The target was a DUF2288 domain-containing protein from Pseudomonadota, possibly a single domain of a longer chain. Its binding site drew on helices, strands and loops, and mixed hydrophobic side chains with charged ones. The binder was a nanobody that reached this site with its three variable loops, CDR1, CDR2 and CDR3.

Target sequence: MTDTSPLSSADQQLLRAKLNTETARIHWQELQRYFAAGKLISVAAELDLIEVAYQLASDNAAQLQQWLAAGLVQRVQDDQASQWQADEQEFWAVVVRPWVVIQPMKKEAH

Starting nanobody: EVQLVESGGGLVQAGGSLRLSCVASGIISNLNPMAWYRQPPGNERDWVATIDIFGTDYADSVKGRFTVSRDNAKNTLYLQMNSLEPEDTATYYCWDERRDIWGQGTLVTVSS

Backbone model:
């Protein structure tokens, strides 16, 4: 079956590079519309945003299911949204249609 | 290119059941958000149900009567419709949201 044959090693590298170049820095205000549509996926600090986006774009259901079960990847919840609104939180974000995959940027104290 | 083909529509008496199928020509996985919409005669297309990586969701008008499911081995999305009412009369469409493609639709007519 054709279908969903795994990408070649070269094609995998190209997709990761594409996702990396398409990753943007964004404020919560710009994400509110995607949250309202239920299209925001948050990624825990332990994970690599690009790798999550890659596995999602590659239809790796098994990997995504593992991350969902572990709570490392999740749909953004109302409580999170309220906190991020209050914090004026910034994110790295990449689109994997129809999803917007985000990871909070860490704030460093000086 | 992926194509979607709905089937299973027909004429049914109020209170009856039908199961709609939407067969895709390519792989549809839990990662592909899929949805059912319906267009009643002379009206706009309305959302019915969604299935994605987070689970299922339903329009209030069908909740408890309709169940969306998928069989990834068969690349098929289903809509089980129970306790049908005349107001459920419509052309039913499936939608692959990731690819933004629609099927051609299957007509359901519920007679009283």
């Amino acid at each position: 079956m054709t279908d969903t044959s795994p990408l070649s090693s070269a094609d995998q590298q190209l997709l990761r590079a594409k996702l990396n170049t398409e990753t943007a820095r964004i404020h919560w205000q710009e994400l509110q519309r995607y949250f309202a549509a239920g299209k925001l996926i948050s990624v825990a600090a332990e994970l690599d945003l690009i790798e999550v986006a890659y596995q999602l774009a590659s239809d790796n259901a098994a990997q995504l299911q593992q991350w969902l079960a572990a709570g490392l990847v999740q749909r953004v919840q109302d409580d999170q949204a309220s906190q991020w609104q209050a914090d004026e939180q910034e994110f790295w974000a990449v689109v994997v249609r129809p999803w917007v995959v985000i990871q909070p940027m860490k704030k460093e104290a000086h | 290119e992926v194509q979607l083909v709905e089937s299973g529509g027909g004429l049914v008496q109020a209170g009856g059941s039908l199961r709609l199928s939407c067969v895709a020509s390519g792989i549809i996985s839990n990662l592909n958000p899929m949805a059912w919409y319906r267009q009643p005669p002379g009206n706009e297309r309305d959302w019915v149900a969604t299935i994605d990586i987070f689970g299922t969701d339903y329009a209030d008008s069908v909740k408890g009567r309709f169940t969306v499911s998928r069989d990834n081995a068969k690349n098929t999305l289903y809509l089980q419709m129970n306790s049908l009412e005349p107001e459920d009369t419509a052309t039913y469409y499936c939608w692959d949201e990731r690819r933004d493609i629609w099927g051609q639709g299957t007509l359901v007519t519920v007679s009283s």

All structures and binding effects described here were computed, and none was measured. Residues were numbered sequentially along each chain, without an antibody numbering scheme. Each mutant was made from the best design so far, called the baseline, and compared with it.

Once F54→V was made in CDR2, the predicted interaction with the target was severely undermined. The phenylalanine had rested against target residues I41, L68, Q74, R75 and W99. A small, branched valine probably could not span that surface, although the mutant could not be placed reliably enough to show its contacts. The starting design remained the baseline.

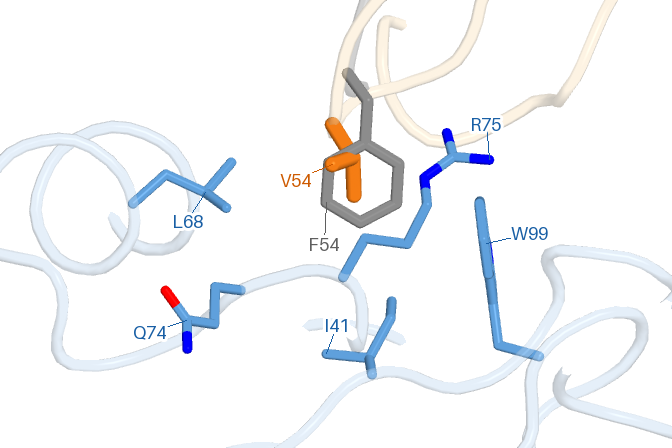
F54→V is shown with the old side chain in gray, the new one in orange, and target residues I41, L68, Q74, R75 and W99 in blue. These views use one predicted model apiece and draw its polar contacts as dashes; the discussion ignores those that don't recur across predictions.

With P33→V/D52→Y, binding was expected to be badly compromised. In the baseline, P33 of CDR1 lay against the target's P98 and W99, while D52 of CDR2 touched the same tryptophan and formed a salt bridge with target R75. No dependable complex emerged for the mutant, and it was discarded. The lost charge, the bulk of tyrosine or the loss of proline's rigidity could each have contributed.

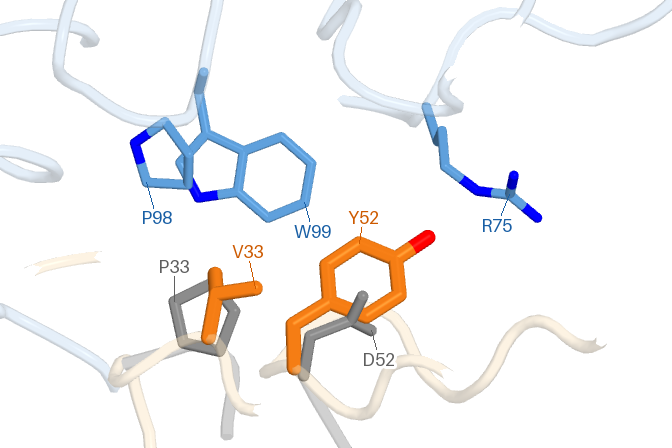
P33→V/D52→Y is shown beside target R75, P98 and W99.

Predicted affinity following E97→D in CDR3 turned out higher. Both acids formed a salt bridge with target K39 and touched target P98, so the contacts alone did not explain the gain. Aspartate is shorter by one methylene group and may have held the same charge pair with less flexibility to give up. D97 entered the baseline.

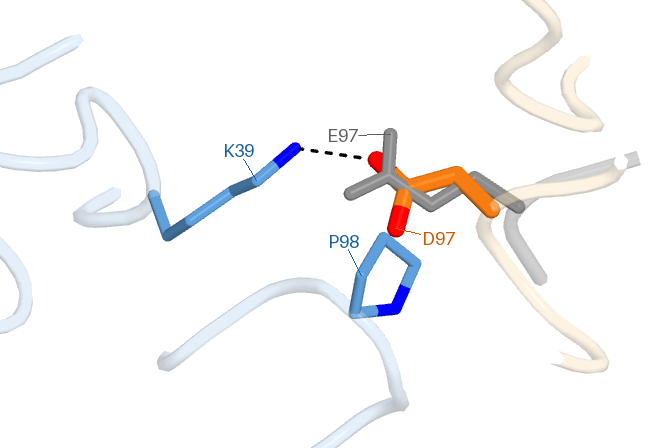
E97→D is shown with target K39 and P98.

The R98→Y mutant was compared with this new baseline, and its modelled binding was judged worse. The CDR3 arginine had made a salt bridge with target D59 and a backbone hydrogen bond to target R97. Tyrosine instead leaned on target M1, R97 and P98. Binder S29 also lost its hydrogen bond to target D59, and binder L31 left target D59 and A61 while gaining a backbone hydrogen bond to target W99. The new contacts apparently did not repay these losses, and R98 stayed.

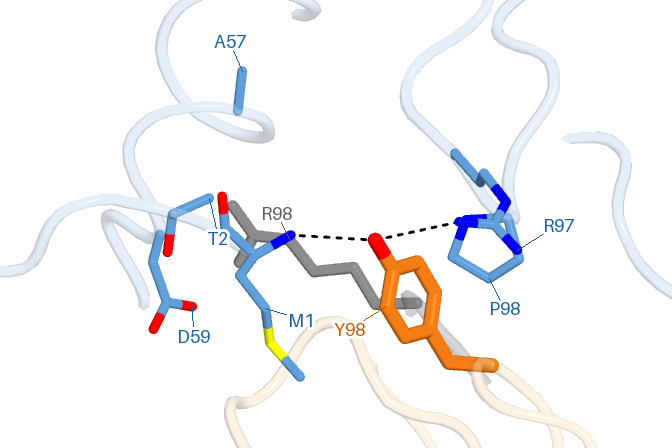
R98→Y is shown among target M1, D59, R97 and P98.

For L31→M/D52→V, the prediction was much weaker binding. Methionine in CDR1 kept the leucine's contacts with target L56, D59, A61 and L64 and added a backbone hydrogen bond to target W99. Valine still touched that tryptophan but could not pair with target R75. Nearby, binder I53 gained target A61 and Q65, and binder F54 exchanged target Q74 for L56. The missing salt bridge was a plausible cause, though the two replacements were not separated. Neither was kept.

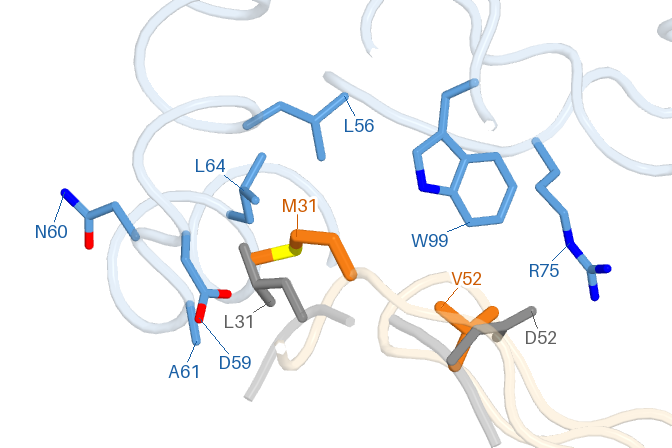
L31→M/D52→V is shown against target L56, D59, A61, L64, R75 and W99.

Once D97→F was introduced, the computed interaction weakened sharply. The ring lay against target K39 and P98, the same neighbours the aspartate had, but offered the lysine no countercharge. Binder I53 gained contact with target L68, while binder S29 lost its hydrogen bond to target D59. Nonpolar contact seemed a poor substitute for the salt bridge, and D97 was retained.

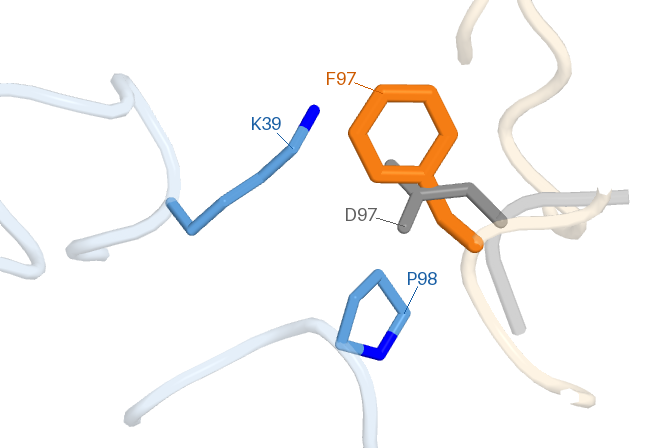
D97→F is shown next to target K39 and P98.

The pair T56→E/R98→N was predicted to impair binding. Binder position 56, in CDR2, had no persistent contact with the target as either threonine or glutamate. Asparagine at binder position 98 touched target P98 but lacked the arginine's salt bridge to target D59 and backbone hydrogen bond to target R97. These losses offered the more visible explanation, although an effect of the added negative charge could not be excluded. The baseline stood.

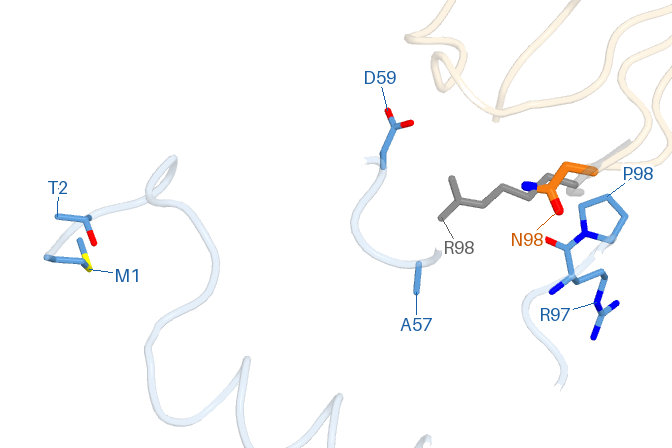
R98→N is shown with target residues including D59, R97 and P98.

Computed affinity rose after I27→H/L31→I in CDR1. Histidine preserved the contact with target T4 and added a hydrogen bond to target D59, which an isoleucine side chain cannot make. The new I31 kept target L56, D59, A61 and L64 and also reached N60. Beyond the replaced positions, binder N32 now touched target P98 and hydrogen-bonded to target W99, and binder I53 met target L64. The loop appeared to fit more closely, and both replacements were carried forward.

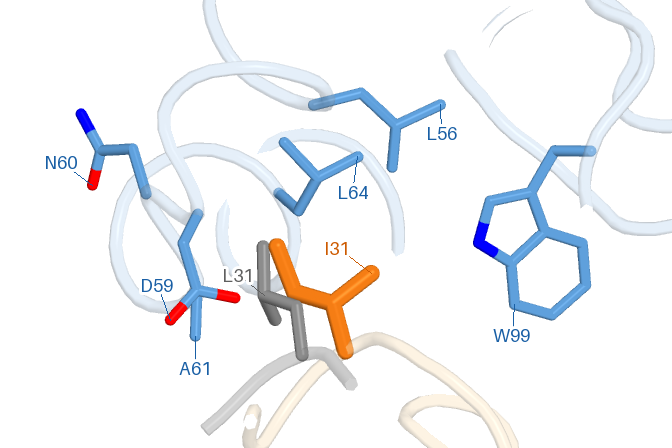
L31→I is shown among target L56, D59, N60, A61, L64 and W99.

Set against the updated baseline, H27→I/R98→K was judged about equivalent in predicted binding. The restored isoleucine made no lasting contact, giving up target T4 and D59. Binder R98, which in this baseline no longer paired with target D59, had a backbone hydrogen bond to target R97 and a contact with target P98; lysine kept only the former. The result hinted that the histidine's hydrogen bond was dispensable, unless the two replacements offset each other. The baseline was unchanged.

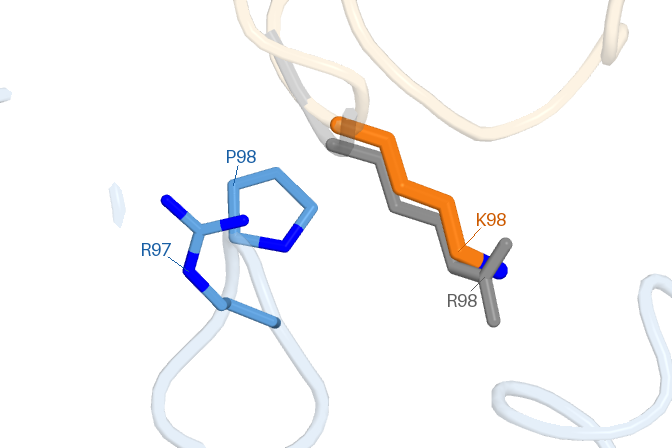
R98→K is shown beside target R97 and P98.

In the case of R98→K/R99→L, modelled binding came out much the same. Lysine maintained both the backbone hydrogen bond to target R97 and the contact with target P98. Binder R99 had only grazed target R97, and leucine found no stable partner, while binder I31 lost touch with target N60. A conservative exchange and a peripheral one apparently disturbed little, and neither was adopted.

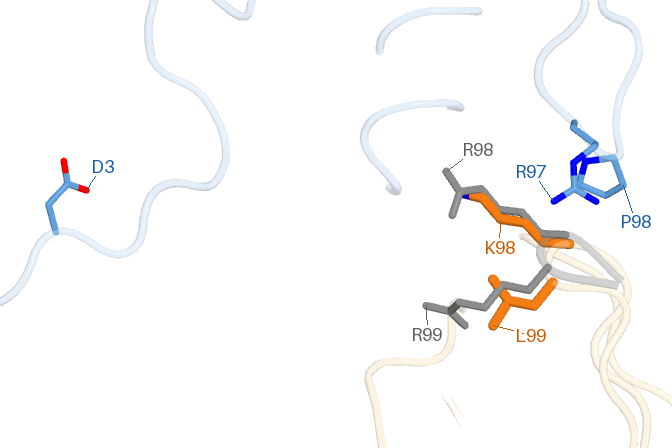
R98→K/R99→L is shown with target D3, R97 and P98.

Once I31→K was made, the predicted interaction was greatly weakened. Lysine touched target L56 and A57 and made backbone hydrogen bonds to target D59 and W99, but abandoned target N60, A61 and L64. Binder N32 lost its hold on target P98 and W99, binder I53 traded target L64 for W99, and binder S29 settled against target D59. A charged side chain was probably ill suited to a patch built largely of leucine and alanine, whatever bonds its backbone gained. I31 stayed.

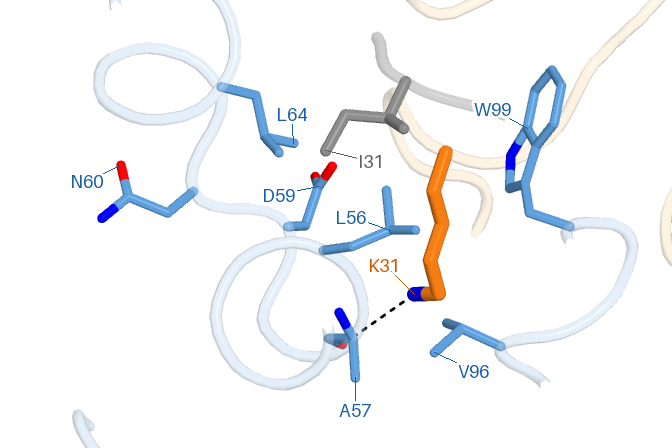
I31→K is shown among target L56, A57, D59, N60, L64 and W99.

With F54→Q, binding was expected to suffer heavily. The aromatic ring had covered target I41, L68, Q74, R75 and W99, whereas the glutamine mutant gave no trustworthy bound arrangement. A polar amide presumably could not stand in for the ring against so much nonpolar surface. The baseline kept F54.

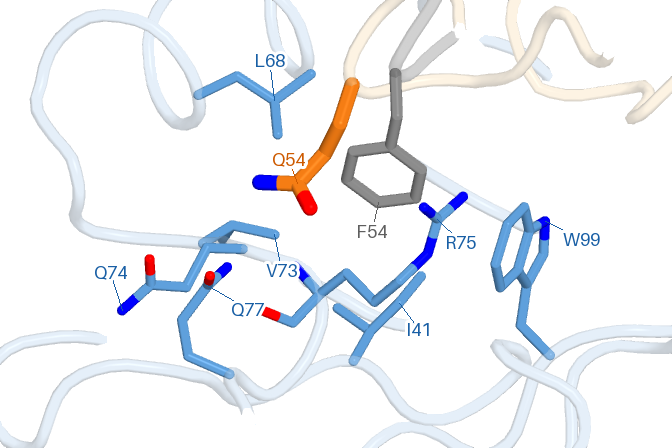
F54→Q is shown with target residues including I41, L68, Q74, R75 and W99.

Predicted affinity following D97→Q/R99→H was lower. Glutamine still touched target P98 but reduced the salt bridge with target K39 to a hydrogen bond, and histidine lost the arginine's marginal contact with target R97. Binder R98 gained a salt bridge to target D59 and a hydrogen bond to the backbone of target A57, and binder S29 also came against D59. However, binder I31 slipped from target L56 and N60, and binder N32 from target P98. Neutralizing the acid was the likelier cause, though it was not isolated, and the mutant was set aside.

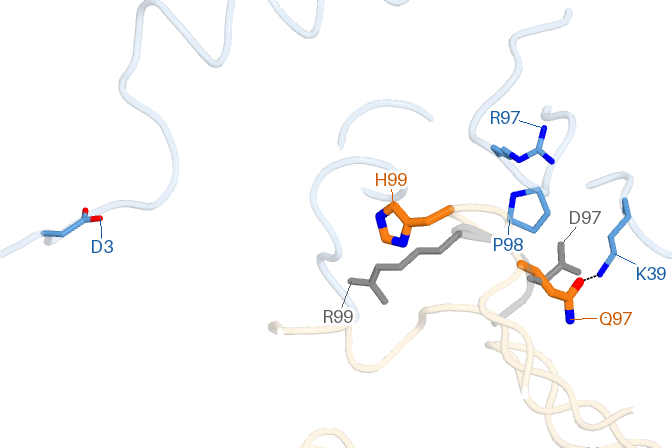
D97→Q/R99→H is shown near target D3, K39, R97 and P98.

The D97→E mutant was weighed against the baseline, and its computed binding was judged poorer. Glutamate retained the salt bridge with target K39 and the contact with target P98. Binder R98 regained its pairing with target D59, but binder N32 lost its contacts with target P98 and W99. Aspartate had now been preferred in two backgrounds, suggesting that length mattered here as well as charge, and it remained.

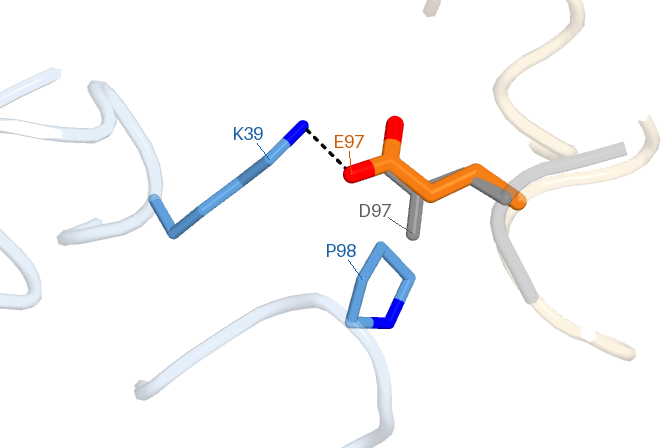
D97→E is shown beside target K39 and P98.

For F54→M, the prediction was essentially unchanged binding. Methionine lay against target I41, L68, R75 and W99, missing only Q74 among the ring's partners, while binder I53 lost target L64. Taken with the valine and glutamine mutants, this suggested that the position needed hydrophobic reach more than aromaticity. With no gain predicted, F54 was kept.

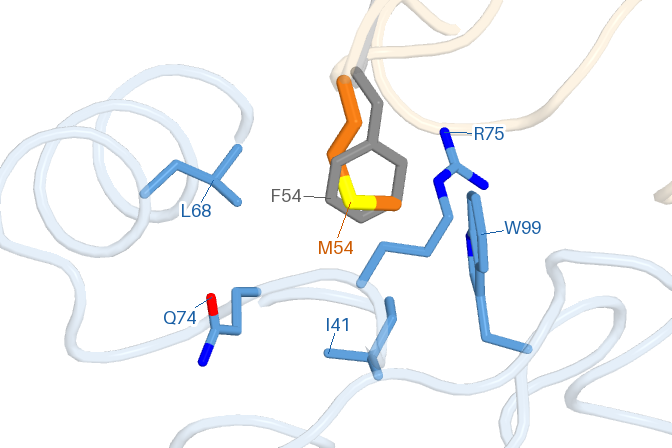
F54→M is shown against target I41, L68, Q74, R75 and W99.

Once I53→D was made in CDR2, the modelled interaction deteriorated severely. Isoleucine had lain along a target helix at L64, Q65 and L68, of which aspartate reached only L64. Binder I31 also lost target N60, and binder N32 lost target P98 and W99. Stripping water from a carboxylate beside leucines is costly, which may explain the result. The replacement was rejected.

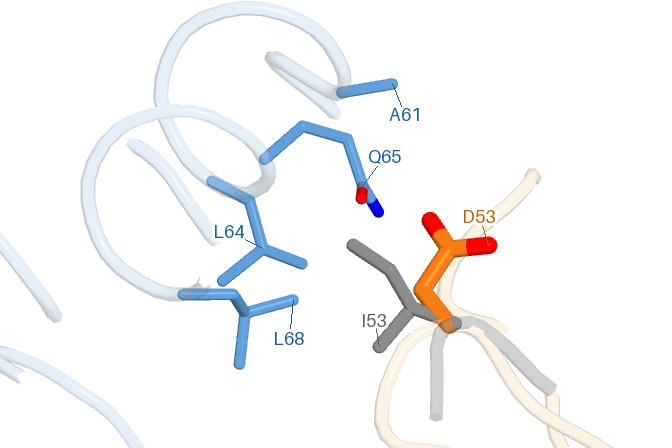
I53→D is shown alongside target A61, L64, Q65 and L68.

The best design overall carried I27→H/L31→I/E97→D. It was predicted to bind far better than the starting nanobody, and its interface was modelled with confidence.

Final nanobody: EVQLVESGGGLVQAGGSLRLSCVASGHISNINPMAWYRQPPGNERDWVATIDIFGTDYADSVKGRFTVSRDNAKNTLYLQMNSLEPEDTATYYCWDDRRDIWGQGTLVTVSS

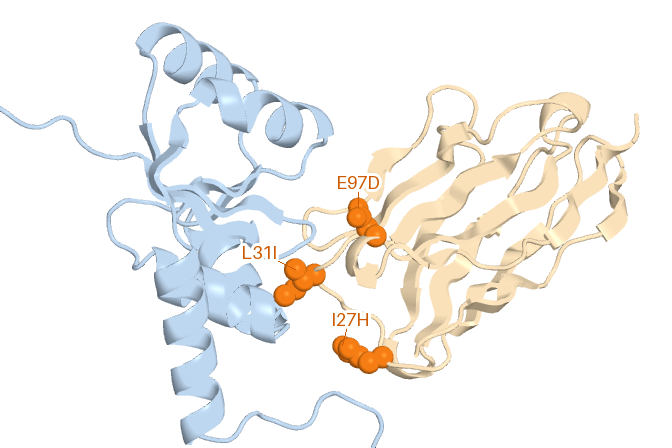
The final complex is shown with the target in pale blue, the binder in pale orange, and the side chains changed by I27→H/L31→I/E97→D as orange spheres.

For this target, the predictions favored hydrophobic side chains from CDR1 and CDR2, supported by specific charge pairs. Isoleucine suited binder position 31, against target L56, A61 and L64, and position 53, along target L64, Q65 and L68. Binder position 54 called for a large nonpolar residue, phenylalanine or methionine, reaching target I41, L68 and W99. Position 97 did best with the short acid aspartate facing target K39. On the less direct evidence of paired replacements, the predictions also favored keeping binder D52 opposite target R75 and binder P33 against target P98 and W99.

Arginine or lysine appeared acceptable at binder position 98, where mutants carrying tyrosine or asparagine fared worse, and binder positions 27 and 99 seemed more permissive. The changes to avoid, by these predictions, were a charge at position 31 or 53, a small or polar residue at 54, and a longer or uncharged side chain at 97.